# A minibinder at the sheet edge of an archaeal ribonuclease HI

The binder covers an exposed β-strand of a ribonuclease HI family protein from a Nitrososphaeria archaeon, together with the helices beside it. This surface mixes open backbone, hydrophobic side chains and charged groups. All structures here are models, so every effect on binding is a prediction rather than a measurement.

Target sequence: MECELYIDGASLGNPGPAGYGYVIRCEDGIHKASGHIGVTTNNVAEYRALIEGLRRCLELGCRRVRVCSDSELLVKQLRGDYRVRSRNLIALHGEALELMRSFESVEVVHVSRELNVEADRLAKSAAKTGTGETRSRGR

Starting binder, 88 residues: MFVKLDGDTVIVGPNGPKDEHGNDTYILYFANFDPKAGLSPKEKLKEGKKRFKKWAKEQLAKLKEPSPKFEKEIRLALKELEKLIKEQ

Computed backbone of the complex, before any changes:
Amino acid sequence: MECELYIDGASLGNPGPAGYGYVIRCEDGIHKASGHIGVTTNNVAEYRALIEGLRRCLELGCRRVRVCSDSELLVKQLRGDYRVRSRNLIALHGEALELMRSFESVEVVHVSRELNVEADRLAKSAAKTGTGETRSRGR
Amino acid sequence: MFVKLDGDTVIVGPNGPKDEHGNDTYILYFANFDPKAGLSPKEKLKEGKKRFKKWAKEQLAKLKEPSPKFEKEIRLALKELEKLIKEQ
């Protein structure tokens, strides 16, 4: 099964109250989720969104995933063009790569913010409210 | 672009075709092998190359328009796999 995974993270203050959000589109429908992370940075929140989204894709039975992110840094780090220097990001980057091995293929795309509106909304809402949500819709 | 054997996984990372919005794409393809199967590094790379070639043919067939850049990336990845096979 093939899926598209849109991810975003948000931190109110960077660092500050943070949340993650993702949207998964696959054959069986659309799956959305968000969660509050606590106090952290934008970059950590974006990696959290990636990790949570990849895990959900695996639960759904996705074998091929296209990851869409509006974070140029995240995309460059995943393709190996950019050195990961932060100790916190090194661990998260490694965790993300280990999850990716569970797929047959992973495609990574840097998208404009206007293509990532719902993931952004989910992440910002979780950061602001301190709560997350999970929603699935068939078709 | 990179190609490597990392333990029991052949990893092939060509640049992909542009998407429907004109964005560049980046691919990580994984051919995983059972450690208990007893395959040599050379056998894993040969089978990984075979699987990648089949997968790449499928991706090319899905394109709405030809992508010479992606075709070149696939050829370069196959050449790098052949180089690694000879080095084993």
């Amino acid at each position: 099964m093939e899926c598209e995974l849109y991810i975003d993270g948000a931190s109110l203050g960077n660092p500050g109250p943070a949340g993650y959000g993702y949207v998964i589109r696959c054959e069986d429908g659309i799956h959305k989720a968000s969660g509050h992370i606590g106090v952290t940075t934008n970059n950590v929140a974006e990696y959290r969104a990636l990790i949570e989204g990849l895990r959900r894709c695996l639960e759904l039975g996705c074998r091929r995933v296209r990851v869409c992110s509006d974070s140029e840094l995240l995309v460059k780090q995943l393709r190996g063009d950019y050195r990961v220097r932060s100790r916190n990001l090194i661990a998260l980057h490694g965790e993300a790569l280990e999850l990716m091995r569970s797929f047959e293929s992973v495609e990574v795309v840097h998208v404009s913010r206007e293509l990532n509106v719902e993931a952004d909304r989910l992440a910002k809402s979780a950061a602001k409210t301190g709560t997350g949500e999970t929603r699935s819709r068939g078709r | 672009m990179f190609v490597k054997l990392d333990g029991d996984t052949v990893i092939v990372g060509p640049n992909g075709p542009k998407d429907e919005h004109g964005n560049d794409t980046y691919i990580l393809y994984f051919a995983n092998f059972d450690p208990k199967a007893g395959l040599s590094p050379k056998e894993k790379l040969k089978e990984g190359k075979k699987r990648f070639k089949k997968w790449a043919k499928e991706q090319l067939a899905k394109l709405k328009e030809p992508s010479p850049k992606f075709e070149k990336e696939i050829r370069l990845a196959l050449k790098e796999l052949e180089k690694l096979i000879k080095e084993q």

The binder's third strand pairs with the target: Tyr26, Leu28 and Phe30 make backbone hydrogen bonds to the target's Val108, Val106 and Glu104, respectively. Each mutant alters the incumbent, the best binder so far, and is compared with it.

## Along the paired strands

Is Thr25→Val harmful or helpful?

Prediction: Helpful, apparently. In the loop before the binder's third strand, threonine hydrogen-bonds to the target's Glu107 and packs against Glu107 and Val109. Valine gives up the bond but keeps the packing, which suggests that a nonpolar surface is worth more here than a hydroxyl. This mutant becomes the incumbent.

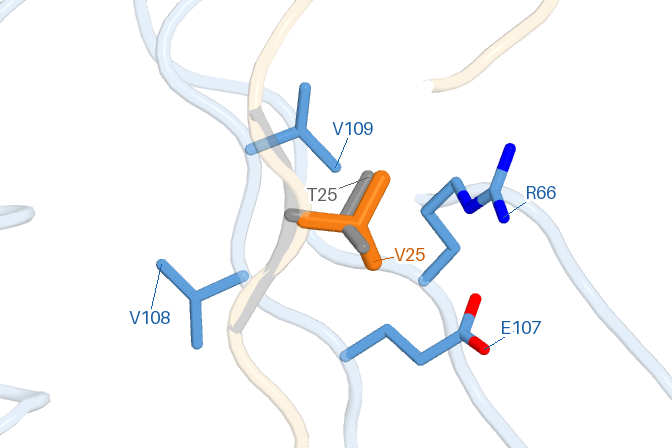
Thr25→Val beside the target's Glu107 and Val109, with the old side chain gray, the new one orange and target residues blue. Dashes in these pictures mark polar contacts in a single prediction; the text goes by what most predictions agree on, which may be fewer bonds.

Does Thr9→Gln/Tyr29→Ser/Trp55→His give better affinity than the incumbent has?

Prediction: No, far poorer affinity. Gln9, on the binder's second strand, gains a hydrogen bond and packing with the target's Arg101. However, strand residue Tyr29 and helix residue Trp55 rest against the target's Glu104, Trp55 also against Ser105, and their smaller successors only graze the surface. The binder's Tyr26 also loses its hydrogen bond to the target's Arg79. Lost aromatic packing is a plausible cause, though no replacement is isolated.

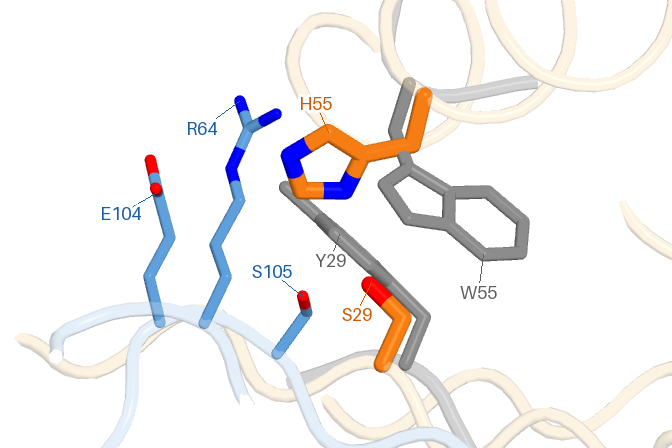
Trp55→His and Tyr29→Ser near the target's Arg64, Glu104 and Ser105.

## Around the target's Met100 and Arg101

Does Asn32→Gln improve binding, or is it a liability?

Prediction: Neither; it's about neutral. At the end of the binder's third strand, either amide hydrogen-bonds to the backbone of the target's Arg101. The longer glutamine adds packing against that residue to no evident benefit, and Asn32 stays.

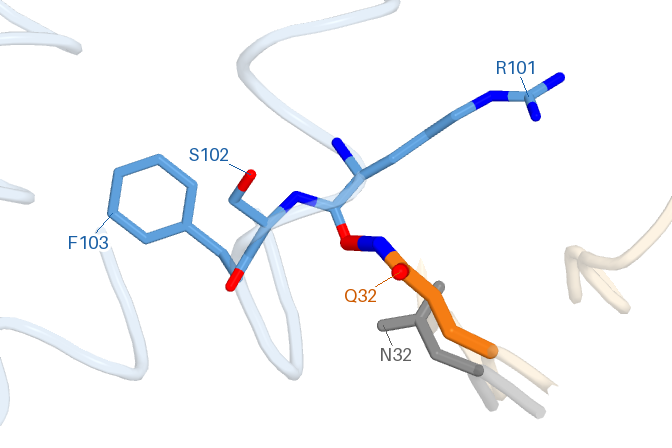
Asn32→Gln beside the target's Arg101, Ser102 and Phe103.

Which direction does affinity move with Phe30→Leu?

Prediction: Downward. The incumbent's phenylalanine lies against the target's Met100, Arg101 and Val106. Leucine no longer reaches Arg101, and its backbone bonds to Val106 instead of Glu104. New packing elsewhere in the binder comes with the loss of Tyr26's hydrogen bond to the target's Arg79. A broad ring seems to hold the strand in place better.

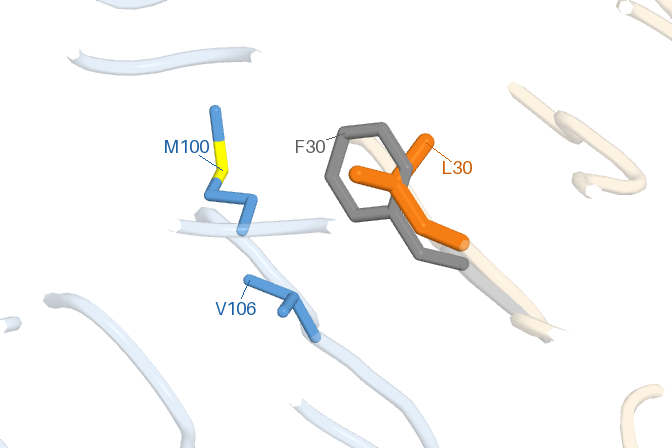
Phe30→Leu with the target's Met100 and Val106.

Is Asp6→Ser/Phe30→Tyr/Lys62→Ser affinity-enhancing, affinity-reducing or neutral?

Prediction: Strongly affinity-reducing. The mutant has no reliable modeled pose, so only the old contacts can guide us. Asp6, on the binder's first strand, forms a salt bridge with the target's Arg101, and Lys62, on its helix, forms one with the target's Glu2. Serine can make neither. That may explain the drop, but the added hydroxyl at position 30 cannot be judged separately.

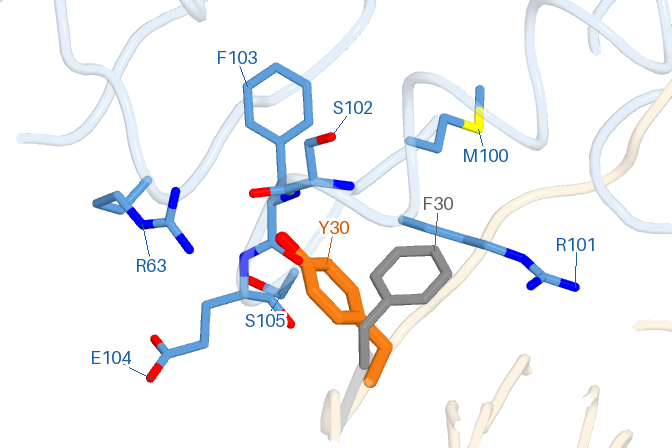
Phe30→Tyr, laid onto the incumbent's pose, near the target's Met100, Arg101 and Glu104.

Is Asn32→Ile a help or a harm?

Prediction: A large harm, apparently. Isoleucine packs against the target's Arg101, but its side chain cannot hydrogen-bond to the backbone as asparagine and glutamine do. That polar link seems to matter more than packing.

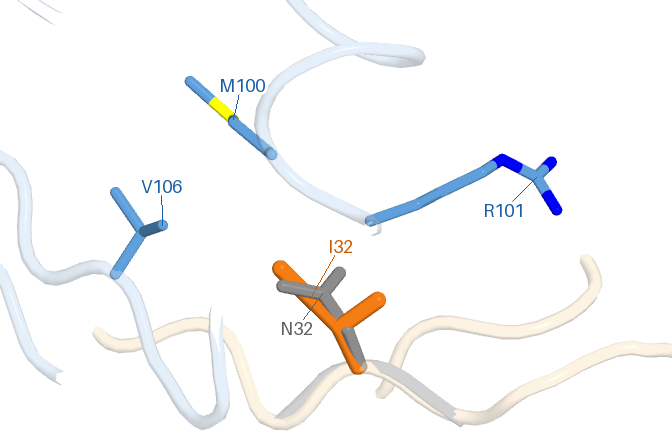
Asn32→Ile near the target's Met100, Arg101 and Val106.

Does Asn32→Trp bind the target more tightly than the incumbent?

Prediction: No, much more weakly. The hydrogen bond to the backbone of the target's Arg101 disappears again, and the bulky indole finds no lasting contact in exchange. This supports a need for an amide here.

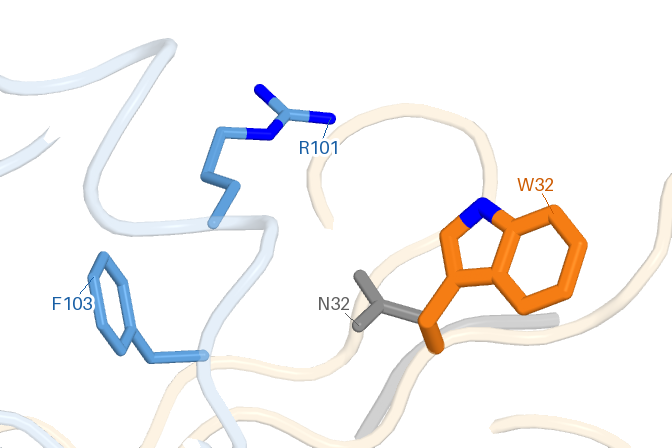
Asn32→Trp near the target's Arg101 and Phe103.

## The binder's loop and third strand

Is Val25→Arg an improvement or a liability?

Prediction: It's a serious liability. Arginine still packs against the target's Val109 and forms a salt bridge with Glu107, but it gives up valine's packing on that glutamate and brings positive charge close to Arg66. Repulsion and a poorer fit probably outweigh the bridge.

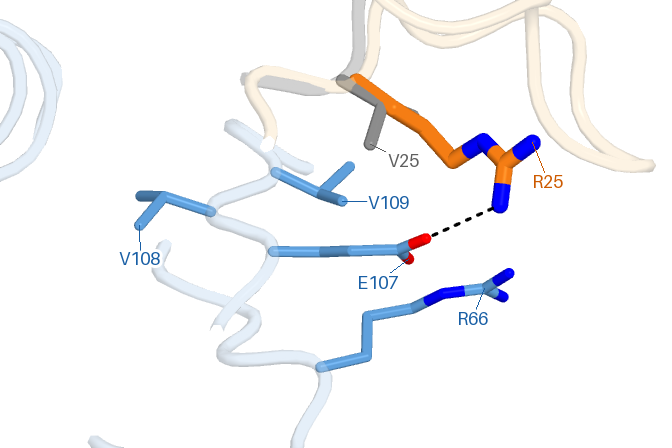
Val25→Arg among the target's Arg66, Glu107 and Val109.

Which way does Leu28→Glu move affinity?

Prediction: Sharply downward. Both residues make the mid-strand backbone bond to the target's Val106, yet the pose shifts, and the binder's Tyr26 loses its packing with the target's Val75 and its hydrogen bond to Arg79. A carboxylate is probably unwelcome near the target's hydrophobic Leu78, Met100 and Val106, where it would have to shed water.

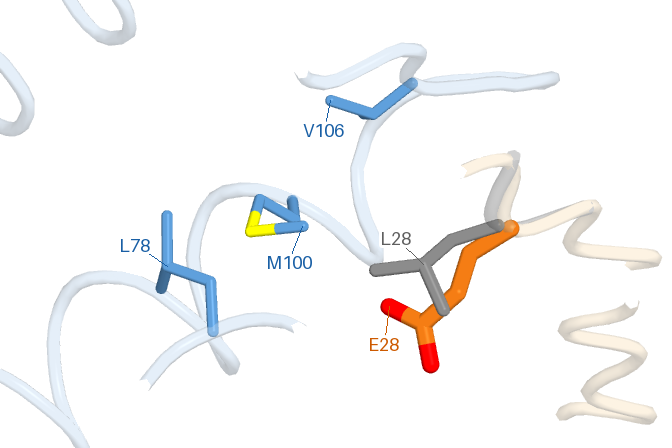
Leu28→Glu near the target's Leu78, Met100 and Val106.

Classify Tyr29→Arg/Phe30→Ile/Asn32→Arg as affinity-enhancing, affinity-reducing or neutral.

Prediction: Greatly affinity-reducing. Arg29 trades packing on the target's Glu104 for packing and a hydrogen bond with Ser105. Ile30 and Arg32 merely brush the target, giving up the ring's packing and the hydrogen bonds to Glu104 and Arg101. The binder's Lys62 also loses its salt bridge. With so much changed, no single replacement can take the blame.

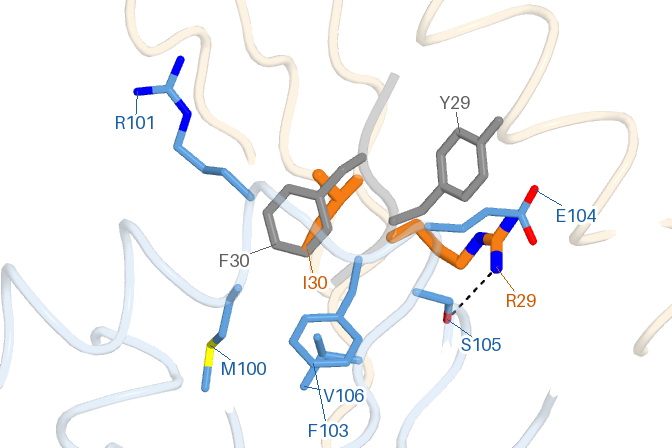
Phe30→Ile and Tyr29→Arg near the target's Met100, Arg101, Glu104 and Ser105.

Is Tyr26→Glu harmful or helpful?

Prediction: Very harmful, apparently, and no dependable pose emerges. Tyrosine packs against the target's Val75 and Arg79, hydrogen-bonds to that arginine and pairs its backbone with Val108. Glutamate could in principle attract Arg79, but it lacks the flat surface that seems to anchor this end of the strand.

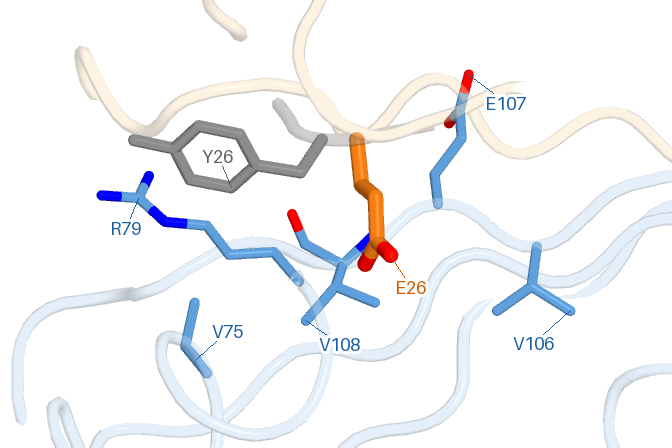
Tyr26→Glu, laid onto the incumbent's pose, near the target's Val75, Arg79 and Val108.

## Across the binder's sheet and its flanks

Does Ile11→Asp/Tyr29→Phe/Phe30→Tyr give better affinity than the incumbent has?

Prediction: Yes, better affinity. On the binder's second strand, Ile11 hardly reaches the target's Arg101, whereas aspartate forms a salt bridge with it. Phe29 keeps the packing on the target's Glu104. Tyr30 keeps Met100, Arg101 and the backbone bond to Glu104, though not Val106. The binder's Trp55 gains a hydrogen bond to the target's Ser105, while its Lys4 comes near the like-charged Arg101.

The salt bridge is an attractive explanation, but the credit belongs to the set, and all three replacements enter the incumbent. Tyr30 is evidently tolerated here, which casts suspicion on the serines in the earlier mutant containing it.

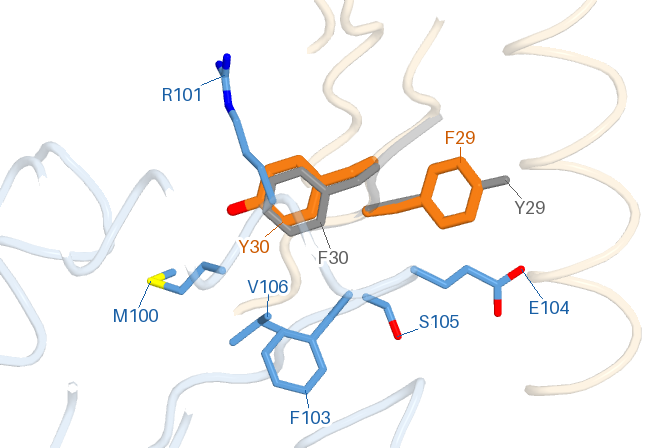
Phe30→Tyr and Tyr29→Phe beside the target's Met100, Arg101 and Glu104.

Does Val25→Thr improve binding, or is it a liability?

Prediction: It's a liability. Threonine keeps the packing and restores the hydrogen bond to the target's Glu107, and the binder's Glu20 regains a salt bridge with the target's Arg66. These added contacts do not explain the decline, but valine now wins in two backgrounds, perhaps because partly burying a hydroxyl is costly.

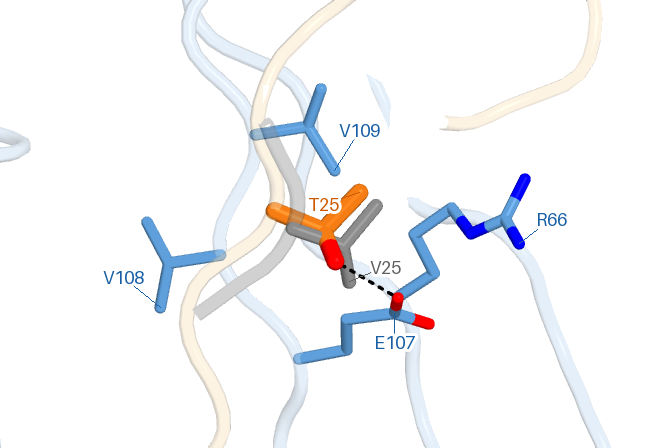
Val25→Thr near the target's Arg66, Glu107 and Val109.

Where does affinity go with Tyr26→Pro/Leu28→Met/Gln59→Glu?

Prediction: Far downward, with no trustworthy pose. Proline removes the ring that lies on the target's Val75 and Arg79, and it lacks the backbone NH used in strand pairing. It is the likeliest culprit, although the changes to the paired Leu28 and to Gln59, a helix residue that scarcely meets the target, are not tested alone.

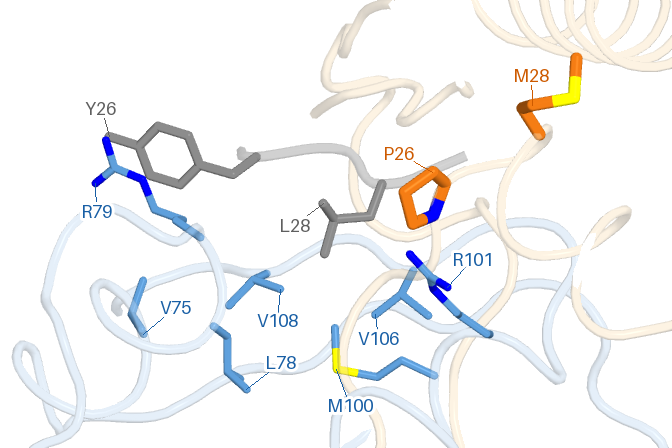
Leu28→Met and Tyr26→Pro, laid onto the incumbent's pose, near the target's Val75, Arg79, Val106 and Val108.

Is Phe29→Val affinity-enhancing, affinity-reducing or neutral?

Prediction: Strongly affinity-reducing, and the binder's placement becomes uncertain. Phenylalanine, like tyrosine before it, packs against the target's Glu104. Valine suits β-strands but is much shorter, so the ring's reach probably matters, either at the target or in supporting the binder's own fold.

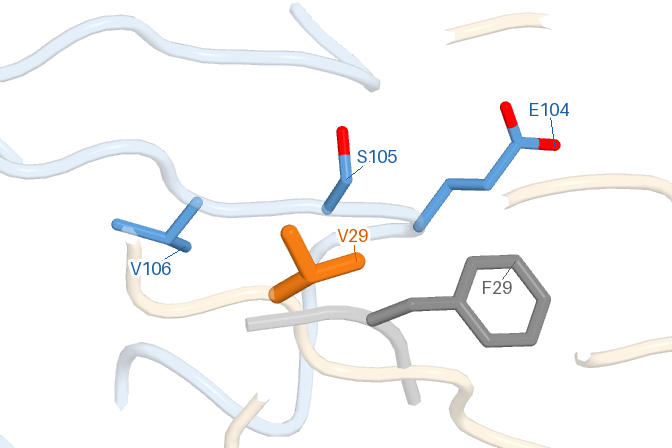
Phe29→Val near the target's Glu104, Ser105 and Val106.

Does Asp19→Arg/Tyr30→Trp/Trp55→Leu harm or help?

Prediction: It apparently harms greatly, and the model settles on no convincing pose. Arg19 puts positive charge in a binder loop near the target's Arg66. Trp30 may be too large for tyrosine's place against the target's Met100 and Arg101. Leu55 removes an indole that packs on the target's Arg64, Glu104 and Ser105 and hydrogen-bonds to the serine. Any of these could contribute.

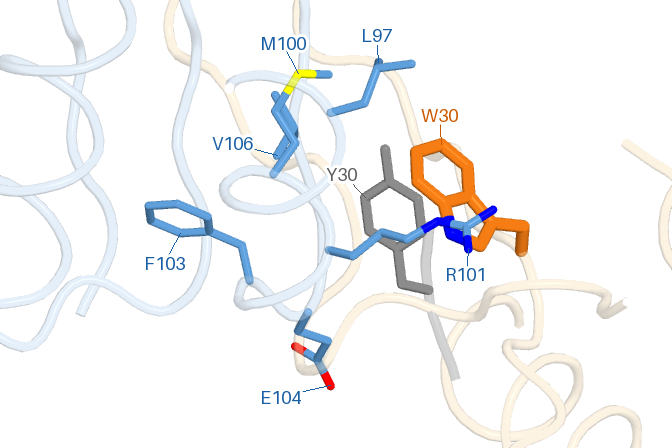
Tyr30→Trp, laid onto the incumbent's pose, near the target's Met100, Arg101 and Glu104.

Does Asp11→Lys/Asn23→Ser/Asp24→Glu surpass the incumbent in affinity?

Prediction: No, it falls far short. Lys11 turns the salt bridge with the target's Arg101 into a meeting of like charges. In the binder's loop, Ser23 swaps packing on the target's Val109 for a hydrogen bond to the His110 backbone, and position 24 stays marginal. The binder's Thr9 gains a hydrogen bond to Arg101. Charge reversal probably dominates, though it is not isolated.

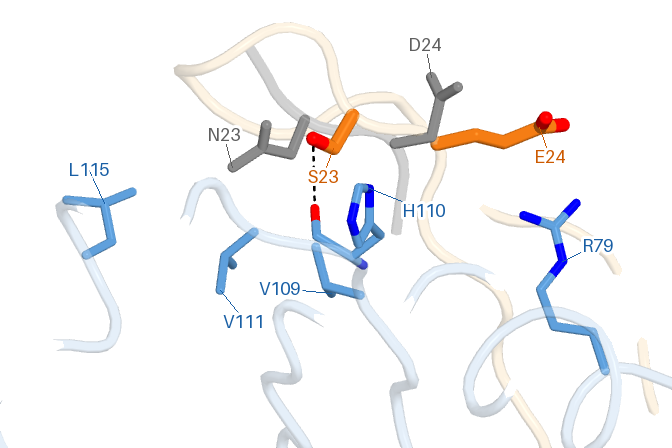
Asn23→Ser and Asp24→Glu near the target's Val109 and His110.

Is Leu28→Phe an improvement or a liability?

Prediction: It improves binding. Leucine contributes only its backbone bond to the target's Val106. Phenylalanine keeps that bond and packs against the target's Leu78, Arg79, Met100, Val106 and Val108, apparently filling a largely hydrophobic hollow, which also fits glutamate's poor showing. The binder's Asn15 gains a hydrogen bond to Arg79, while its Trp55 loses packing on the target's Glu104. Phe28 joins the incumbent.

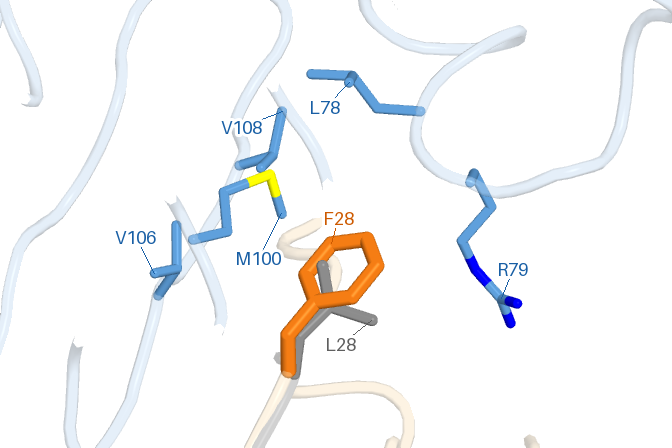
Leu28→Phe among the target's Leu78, Arg79, Met100, Val106 and Val108.

## What the target wants from a binder

The best design carries Ile11→Asp/Thr25→Val/Leu28→Phe/Tyr29→Phe/Phe30→Tyr. It has a confidently modeled interface and is predicted to bind far better than the starting binder.

Final sequence: MFVKLDGDTVDVGPNGPKDEHGNDVYIFFYANFDPKAGLSPKEKLKEGKKRFKKWAKEQLAKLKEPSPKFEKEIRLALKELEKLIKEQ

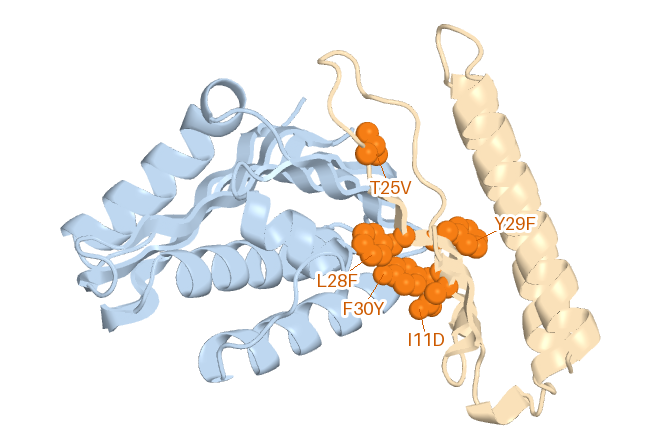
The final complex, with the target pale blue, the binder pale orange and side chains that differ from the start as orange spheres.

The predictions favor a strand paired with the target from Glu104 to Val108 and lined with aromatic rings. The binder's Tyr26 covers the target's Val75 and Arg79, and its Phe28 fills the hollow beside Leu78 and Met100. Phenylalanine or tyrosine suits binder position 29, against the target's Glu104, and position 30, against its Met100 and Arg101.

At the flanks, they favor a small nonpolar valine at binder position 25 and an amide at 32. The best design also surrounds the target's Arg101 with Asp6, Thr9 and Asp11, and keeps Trp55 and the salt bridges of Glu58 and Lys62 on its helix, though none of these is tested alone.

The predictions discourage shrinking the strand's rings, placing glutamate at binder position 26 or 28, and putting hydrophobic bulk at 32. Positive charge near the target's Arg66 or Arg101, and proline in the paired strand, also look risky.